The target was the preprotein translocase subunit SecB from Acinetobacter.

Target sequence: MSKISHNLQSAISNLEIKNIFINSSVAQHLGGDPLLSDYEEASINLKHRVKKSVVLSDAEDKARLVRIYIDFGVEWKESQSHELLSNIDVEYVLEYSLKKDLPQECIDEFALKNSTIHVWPYWREYLSSICERLNLPKLMLPTMQLTHHSRKADK

Starting minibinder: MRYTFIIRDEGSEQVYSVDLEDDVDPNEVGLRMLIAARQLVLRSSRFGEERRILLRVVREDGSVKLEVTIELGN

Co-folded model of the target and the binder:
């Protein structure tokens, strides 16, 4: 089991989540029809990408805010033809305040390893709601825990 | 009922056959396994890395109940 790096620990100590919002979203039927197509047997492709970390500075070039951009998506594909039946895609922006300047590599490690847990409940709820609105079978993602976070809690 | 769970990551494959009580949803069990596998992959992630993890939940008669791939990118 790996321990939290100095970079990650520094970012955890100095980044505080302030806001989460959707930057863009698409939800659509493509080749599929919720009545006629077999979504129960469809192959499901879940997508998750930590796209980038952006530092925003004030007028004195002091870093004040970090934005982390995270994409989630789902594709339903017909089991035999692999035709895309429906998709949901969303880009979230997570905004963090900075307590002090940090090297970009610290912020990047935080984005890759920690940020998703902050937005995961938003994605779980969004996906569940949009499946209902698209008249698709419920797709209920499990809750998420950070593996290294759980191990650190014991220490 | 007996279900088989297959988790495939980069050419490695884990196979679990489990008897589940009637009130347990095999899809939920499989998805928890998939998310746990994702957490392990994230330990070594770098920007620019892409990984794919496959889950299959297979019924006793060999038919596929659920097939899910998660694509992880940066």
């Amino acid at each position: 089991m790996s321990k939290i790096s100095h970079n990650l620990q520094s970012a955890i100590s100095n980044l505080e989540i302030k806001n989460i919002f959707i930057n863009s979203s698409v939800a659509q039927h493509l080749g599929g029809d919720p009545l006629l197509s077999d979504y129960e047997e469809a192959s499901i492709n879940l997508k998750h990408r930590v796209k980038k970390s952006v530092v925003l500075s004030d007028a004195e070039d002091k870093a004040r805010l970090v934005r982390i951009y995270i994409d989630f998506g789902v594709e339903w594909k017909e089991s035999q033809s692999h035709e895309l039946l429906s998709n949901i895609d969303v880009e979230y922006v997570l905004e963090y305040s900075l307590k002090k300047d940090l090297p970009q590599e610290c912020i990047d490690e935080f984005a890759l390893k920690n940020s998703t847990i902050h937005v995961w409940p938003y994605w779980r709820e969004y996906l569940s709601s949009i499946c209902e609105r698209l008249n698709l079978p419920k797709l209920m993602l499990p809750t998420m825990q950070l593996t290294h976070h759980s191990r650190k809690a014991d220490k | 009922m007996r279900y088989t769970f297959i988790i495939r990551d980069e050419g490695s494959e884990q196979v679990y056959s489990v008897d589940l009580e009637d009130d347990v949803d095999p899809n939920e069990v499989g998805l928890r396994m998939l998310i746990a596998a994702r957490q392990l992959v994230l330990r070594s992630s770098r920007f620019g890395e892409e990984r794919r993890i496959l889950l299959r939940v297979v019924r006793e008669d060999g038919s596929v109940k659920l097939e899910v791939t998660i694509e992880l990118g940066n």

All structures and binding effects described here were predicted by computation, not measured.

The first variant, E71D, shortened a side chain on the binder's fourth strand, where E71 lay against and hydrogen-bonded to target N45 while its backbone paired with target L46 and H48. It ranked higher and became the running best. Aspartate kept those hydrogen bonds, and binder T69 gained one to N45, although binder Q39 lost its bond to target Q145 and binder F47 eased away from target V50. The shorter side chain may have left room for the threonine to share N45.

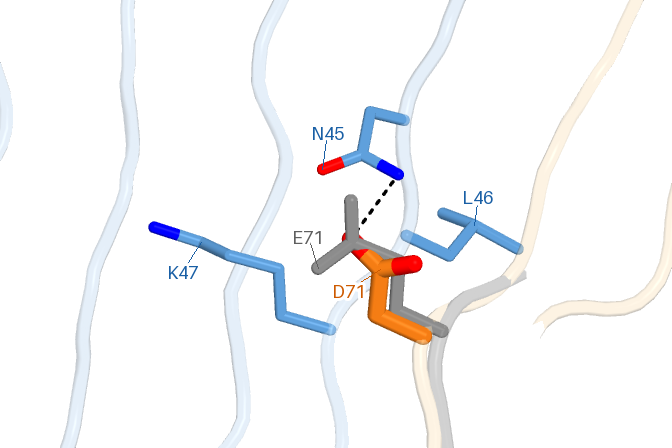
E71D beside target N45, L46 and K47, with the old side chain gray, the new one orange and target residues blue. Each close-up shows one of several predicted models, with close polar atoms joined by dashes; the description keeps to bonds found in a majority of the models.

Q39V+V68W altered a glutamine on the binder's first helix that touched target M144, and a strand valine that rested on target I44 and L46. The calculation disfavored the pair. The tryptophan reached target L139 as well as the valine's partners, while V39 made no lasting contact. Either the lost helix contact or crowding by the large ring could have been responsible.

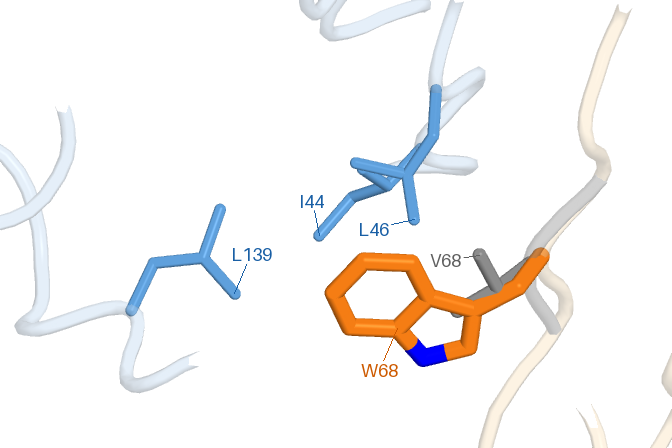
V68W with target I44, L46 and L139.

In T69V+I70E, both mutations fell on the fourth strand. T69 had paired with the backbone of target I44 and L46 and bonded to N45, and I70 had leaned on target L46. This variant ranked far lower than the running best. The pairing survived, but the bond from position 69 to N45 disappeared, as did one between binder R38 and target T116. Glutamate still lay against L46, probably an expensive place to put a charge.

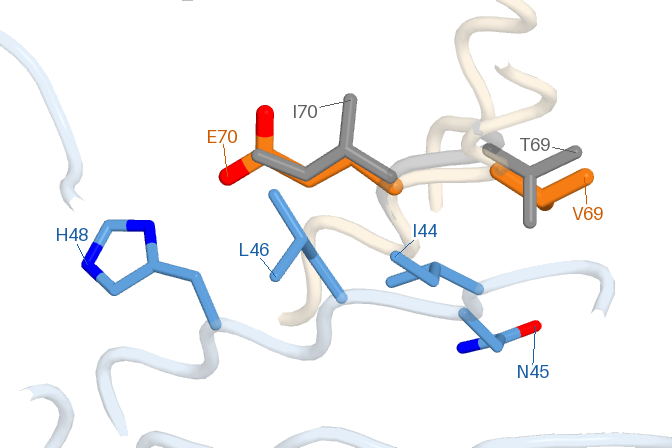
T69V+I70E along target I44, N45, L46 and H48.

F47Q+D71Q replaced a loop phenylalanine that only grazed target V50, D108 and L112, together with the aspartate bonded to target N45. By the model, the result was much less likely to bind. The binder shifted, with Q47 bonding to the backbone of target E105 and Q71 lying against target R49. Position 71 lost its bonds to target N45 and L46, and binder I35 left target W120. New helix contacts apparently could not make up for the frayed strand pairing.

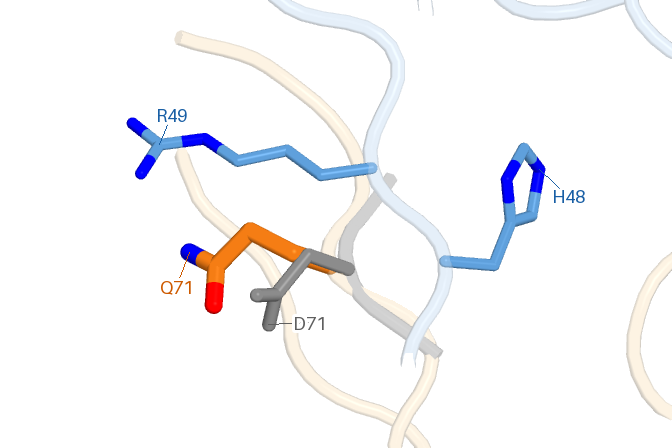
D71Q near target H48 and R49, with the old binder superimposed on the new pose.

E28Q removed the charge from a helix residue that had no stable contact with the target. It ranked far lower. The glutamine found the backbone of target M140, but the pose moved: binder K65 formed a salt bridge with target E41, binder L66 took over from V68 against target I44, and the bridge from binder E50 to target R49 broke. The penalty seemed to lie in this rearrangement more than in the new hydrogen bond.

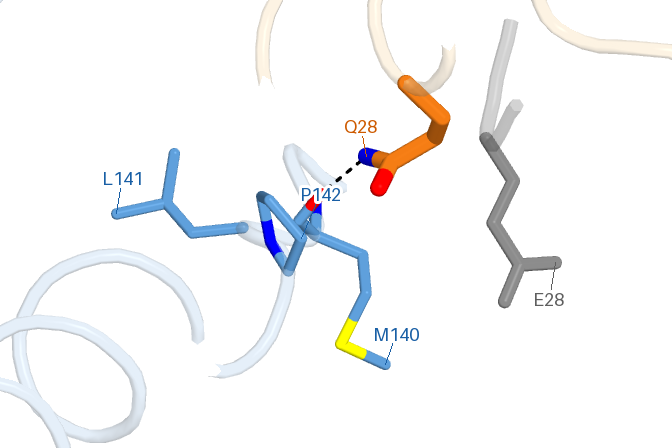
E28Q with target M140, L141 and P142.

T69V was then tried alone, exchanging the threonine that bonded to target N45 for a residue of nearly the same shape. The variant was less likely to bind, by the model. Backbone pairing with target I44 and L46 held, and only the N45 bond went missing, which suggested that the hydroxyl itself was useful. The drop was smaller than for T69V+I70E, implying that I70E had done additional harm.

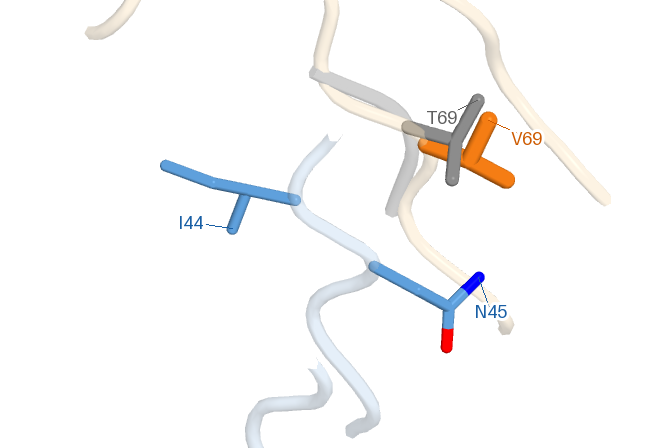
T69V next to target I44 and N45.

L31V+E67V put valines in place of a helix leucine touching target P142 and a strand glutamate whose backbone bonded to target I44. The calculation strongly disfavored it. Both contacts persisted and binder F47 even gained one with target K52, so the contacts offered no clear explanation.

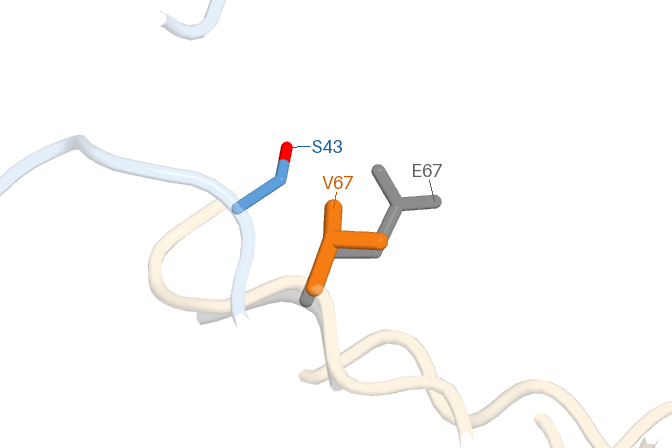
E67V beside target S43.

The next variant, T69Y+G73E, changed the threonine bonded to target N45 and the glycine just past the strand, whose backbone paired with target H48 and V50. It ranked far below the running best. Tyrosine lay against N45 without bonding to it. E73 lost the V50 bond and settled against target R49, which gave up its salt bridge to binder E50. The loss of these polar links plausibly outweighed the added packing.

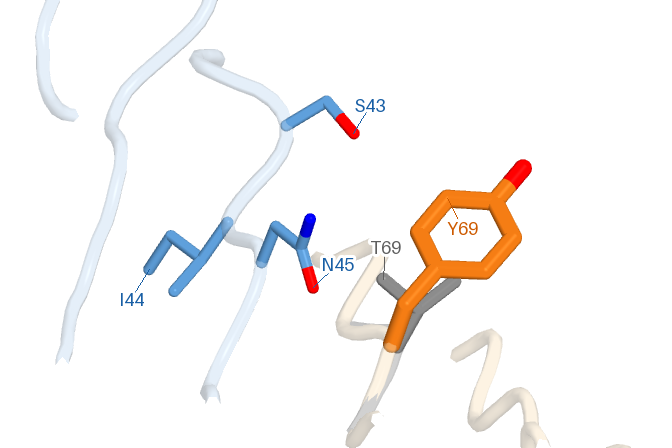
T69Y with target S43, I44 and N45.

R32S+L72Y shrank a helix residue resting on target P142 and enlarged a strand residue resting on target H48. The model judged this design much less likely to bind. Each new side chain kept its predecessor's partner, leaving the cause unclear and neither mutation singled out.

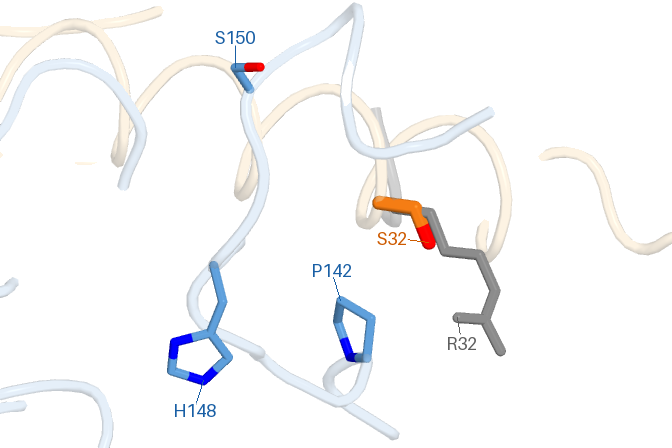
R32S with target P142, H148 and S150.

L72R+G73V altered that same leucine beside target H48, along with the glycine paired with target H48 and V50. The ranking fell steeply. Arginine hardly reached H48, and V73 traded the glycine's backbone bonds for a bond and a side-chain contact with target R49. Binder N74 picked up the backbone of V50, but the links from binder R38 to target T116 and binder E50 to target R49 were lost. The end of the strand had probably slipped out of its pairing.

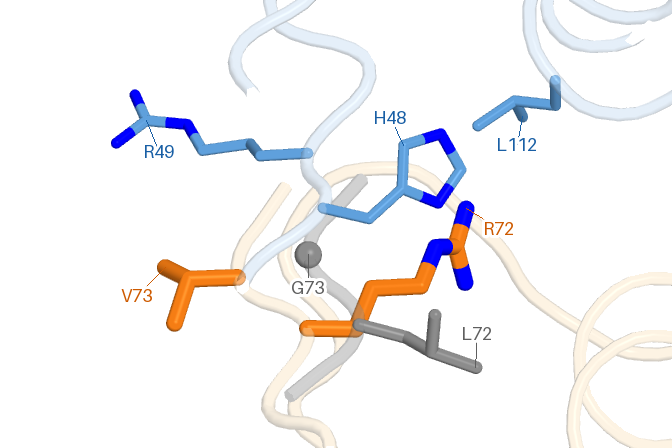
L72R+G73V near target H48, R49 and L112.

L40A trimmed a helix leucine that made no sustained contact with the target. It was heavily disfavored by the calculation. Alanine made no contact either, and nothing else at the interface was gained or lost, so the contacts did not account for the result.

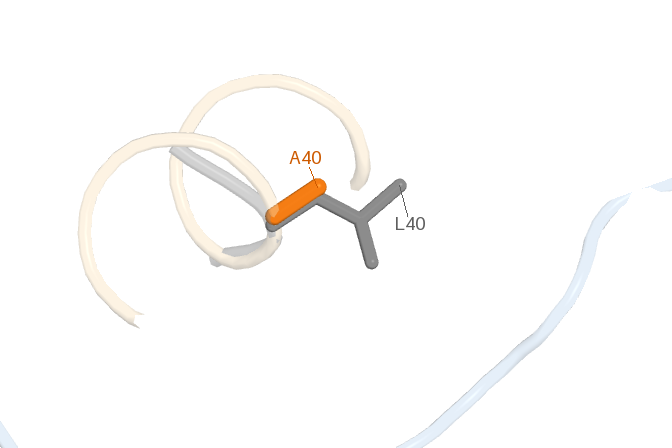
L40A, with no target residue near enough to be drawn.

L31P+I70V changed two hydrophobic residues, the helix leucine on target P142 and the strand isoleucine on target L46. This pair ranked far lower. Proline touched target L141 instead, V70 only brushed target N45 and L46, and binder T69 lost its hydrogen bond to N45. Proline lacks the amide hydrogen that helical bonding uses, so a distorted helix may have compounded the thinner packing on the strand.

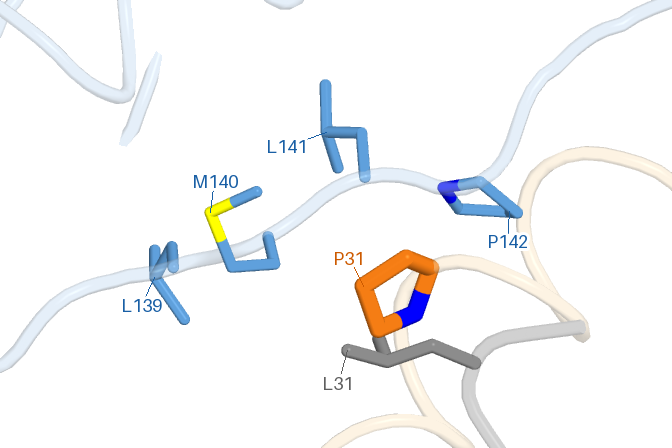
L31P with target L139, M140, L141 and P142.

With R32L+V68I, the arginine against target P142 became hydrophobic, and the valine against target I44 and L46 grew by one carbon. Binding became much less likely, by the model, although both positions kept their partners and the contacts gave no reason. Since V68W had also appeared in a disfavored pair, space at position 68 may have been limited, but neither enlargement was tested alone.

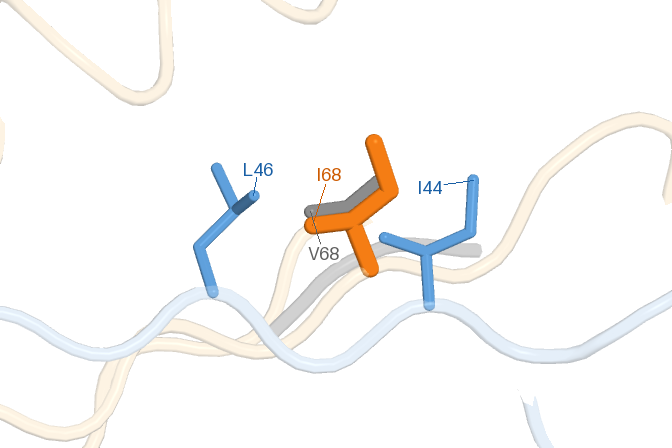
V68I against target I44 and L46.

R32E+R38Y replaced two helix arginines: R32 touched target P142, and R38 hydrogen-bonded to target H48 and T116. The variant ranked far higher and became the running best, carrying E71D with it. E32 stayed on P142, while Y38 both bonded to H48 and lay against it. Along the helix, binder I35 gained target M144, binder L42 gained T116, and binder Q39 regained the backbone of target Q145. In exchange, binder E50 lost target R49, L72 lost target H48, and G73 lost its bond to target V50. The aromatic ring may have seated the helix better, though the reduced positive charge could also have mattered, and the two mutations were not separated.

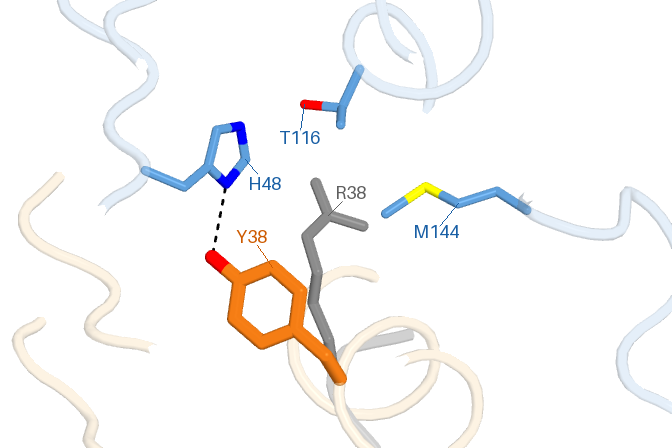
R38Y with target H48, T116 and M144.

Y38K+D71E exchanged the new tyrosine on target H48 for lysine and returned the aspartate bonded to target N45 to glutamate. Against the new running best, it was strongly disfavored. Both residues kept their partners, yet binder I35 lost target M144, binder L42 lost target T116, and binder T69 lost its bond to N45. This reversal of earlier gains suggested that Y38 and D71 mattered partly through the contacts they allowed their neighbors to make.

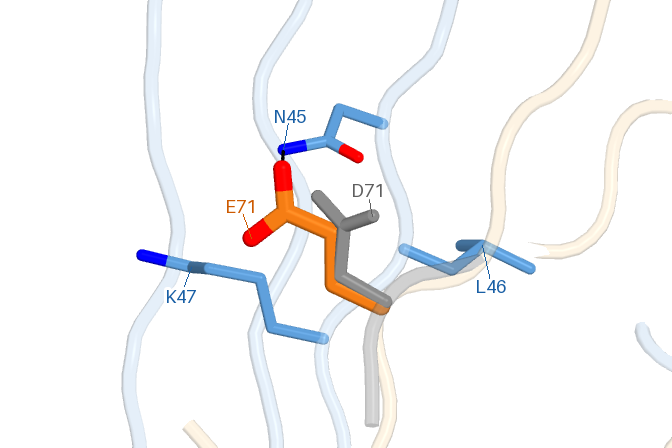
D71E beside target N45, L46 and K47.

Q39G+L40I removed the side chain that touched target M144 and bonded to the backbone of Q145, and changed the adjacent leucine, which had no regular partner. The ranking was about the same, and the running best stayed in place. Neither new residue held a contact, but binder L42 now reached M144, perhaps compensating for the missing glutamine.

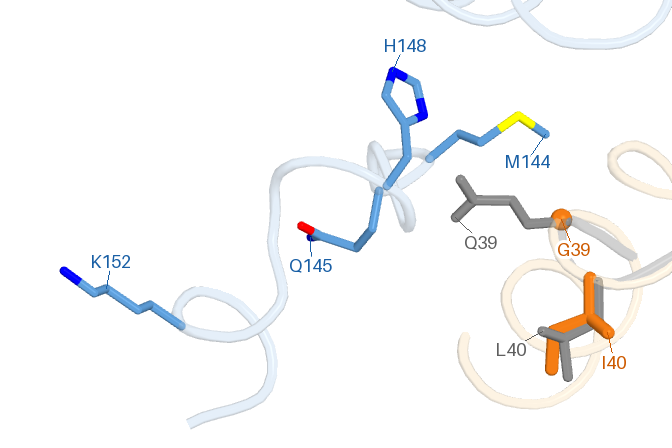
Q39G+L40I with target M144, Q145, H148 and K152.

E28Q+G73L revisited the helix glutamate, still without a stable contact, and the glycine whose backbone now bonded to target H48 and R49. The calculation favored this variant, and it became the running best. Q28 again bonded to the backbone of target M140, this time without a shift in pose. L73 preserved the glycine's bonds and lay against target K47 and R49, whose long aliphatic stems can accommodate a leucine. E28Q alone had been strongly disfavored, so either the leucine or the intervening R32E+R38Y presumably changed the balance.

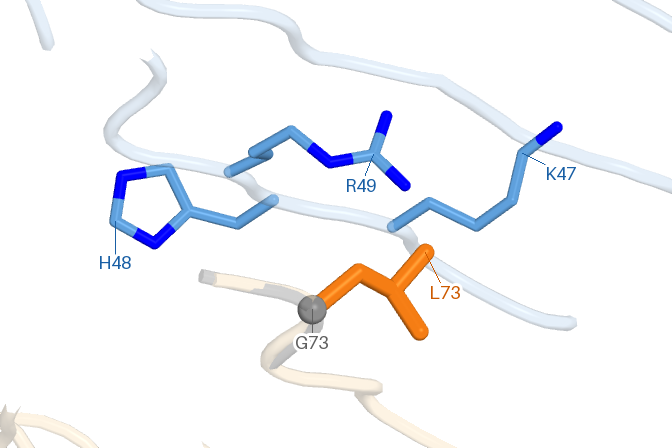
G73L with target K47, H48 and R49.

L40D placed a negative charge on the helix where leucine had no persistent target contact. By the model, it was about as likely to bind as the running best, and it was not carried forward. The aspartate formed a hydrogen bond to target H148, which may have been worth little near the target's probably mobile C-terminus.

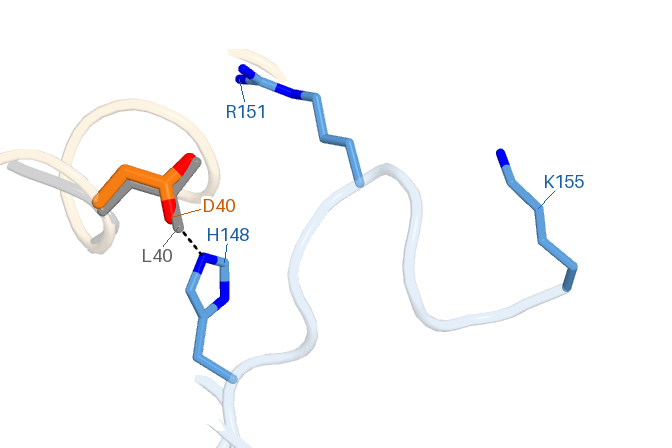
L40D with target H148, R151 and K155.

The best design overall was E28Q+R32E+R38Y+E71D+G73L, which ranked far higher than the start and had a confidently predicted interface.

Final sequence: MRYTFIIRDEGSEQVYSVDLEDDVDPNQVGLEMLIAAYQLVLRSSRFGEERRILLRVVREDGSVKLEVTIDLLN

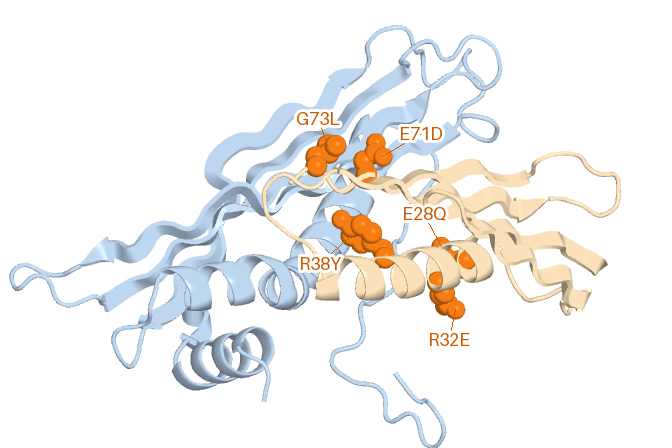
The final complex, with the target pale blue, the binder pale orange and the side chains that differ from the start as orange spheres.

Taken together, the predictions favored a binder that paired its fourth strand with the backbone of target I44, L46 and H48. The preferred side chains alternated along that strand: modest hydrophobic residues at V68 and I70 covered target I44 and L46, while short polar residues at T69 and D71 shared target N45. These polar preferences were the best supported, each resting on a single mutation. Just past the strand, leucine suited position 73 against target K47 and R49, whereas glutamate and valine appeared there only in disfavored pairs.

On the binder's helix, the favored arrangement set hydrophobic L31 and I35 against the target patch of W120, P142 and M144, with Y38 on target H48 and L42 on target H48 and T116. Glutamate at 32 and glutamine at 28 were favored only in combination with other mutations, as was the tyrosine. Binder Q39 appeared dispensable in the later background, where position 40 also tolerated isoleucine or aspartate despite the earlier penalty for alanine. The predictions argued against losing the hydroxyl at 69 or placing a charge at 70 and, less certainly, against enlarging 68 or replacing the leucines at 31 and 72. New contacts were not rewarded when the binder shifted its pose to make them.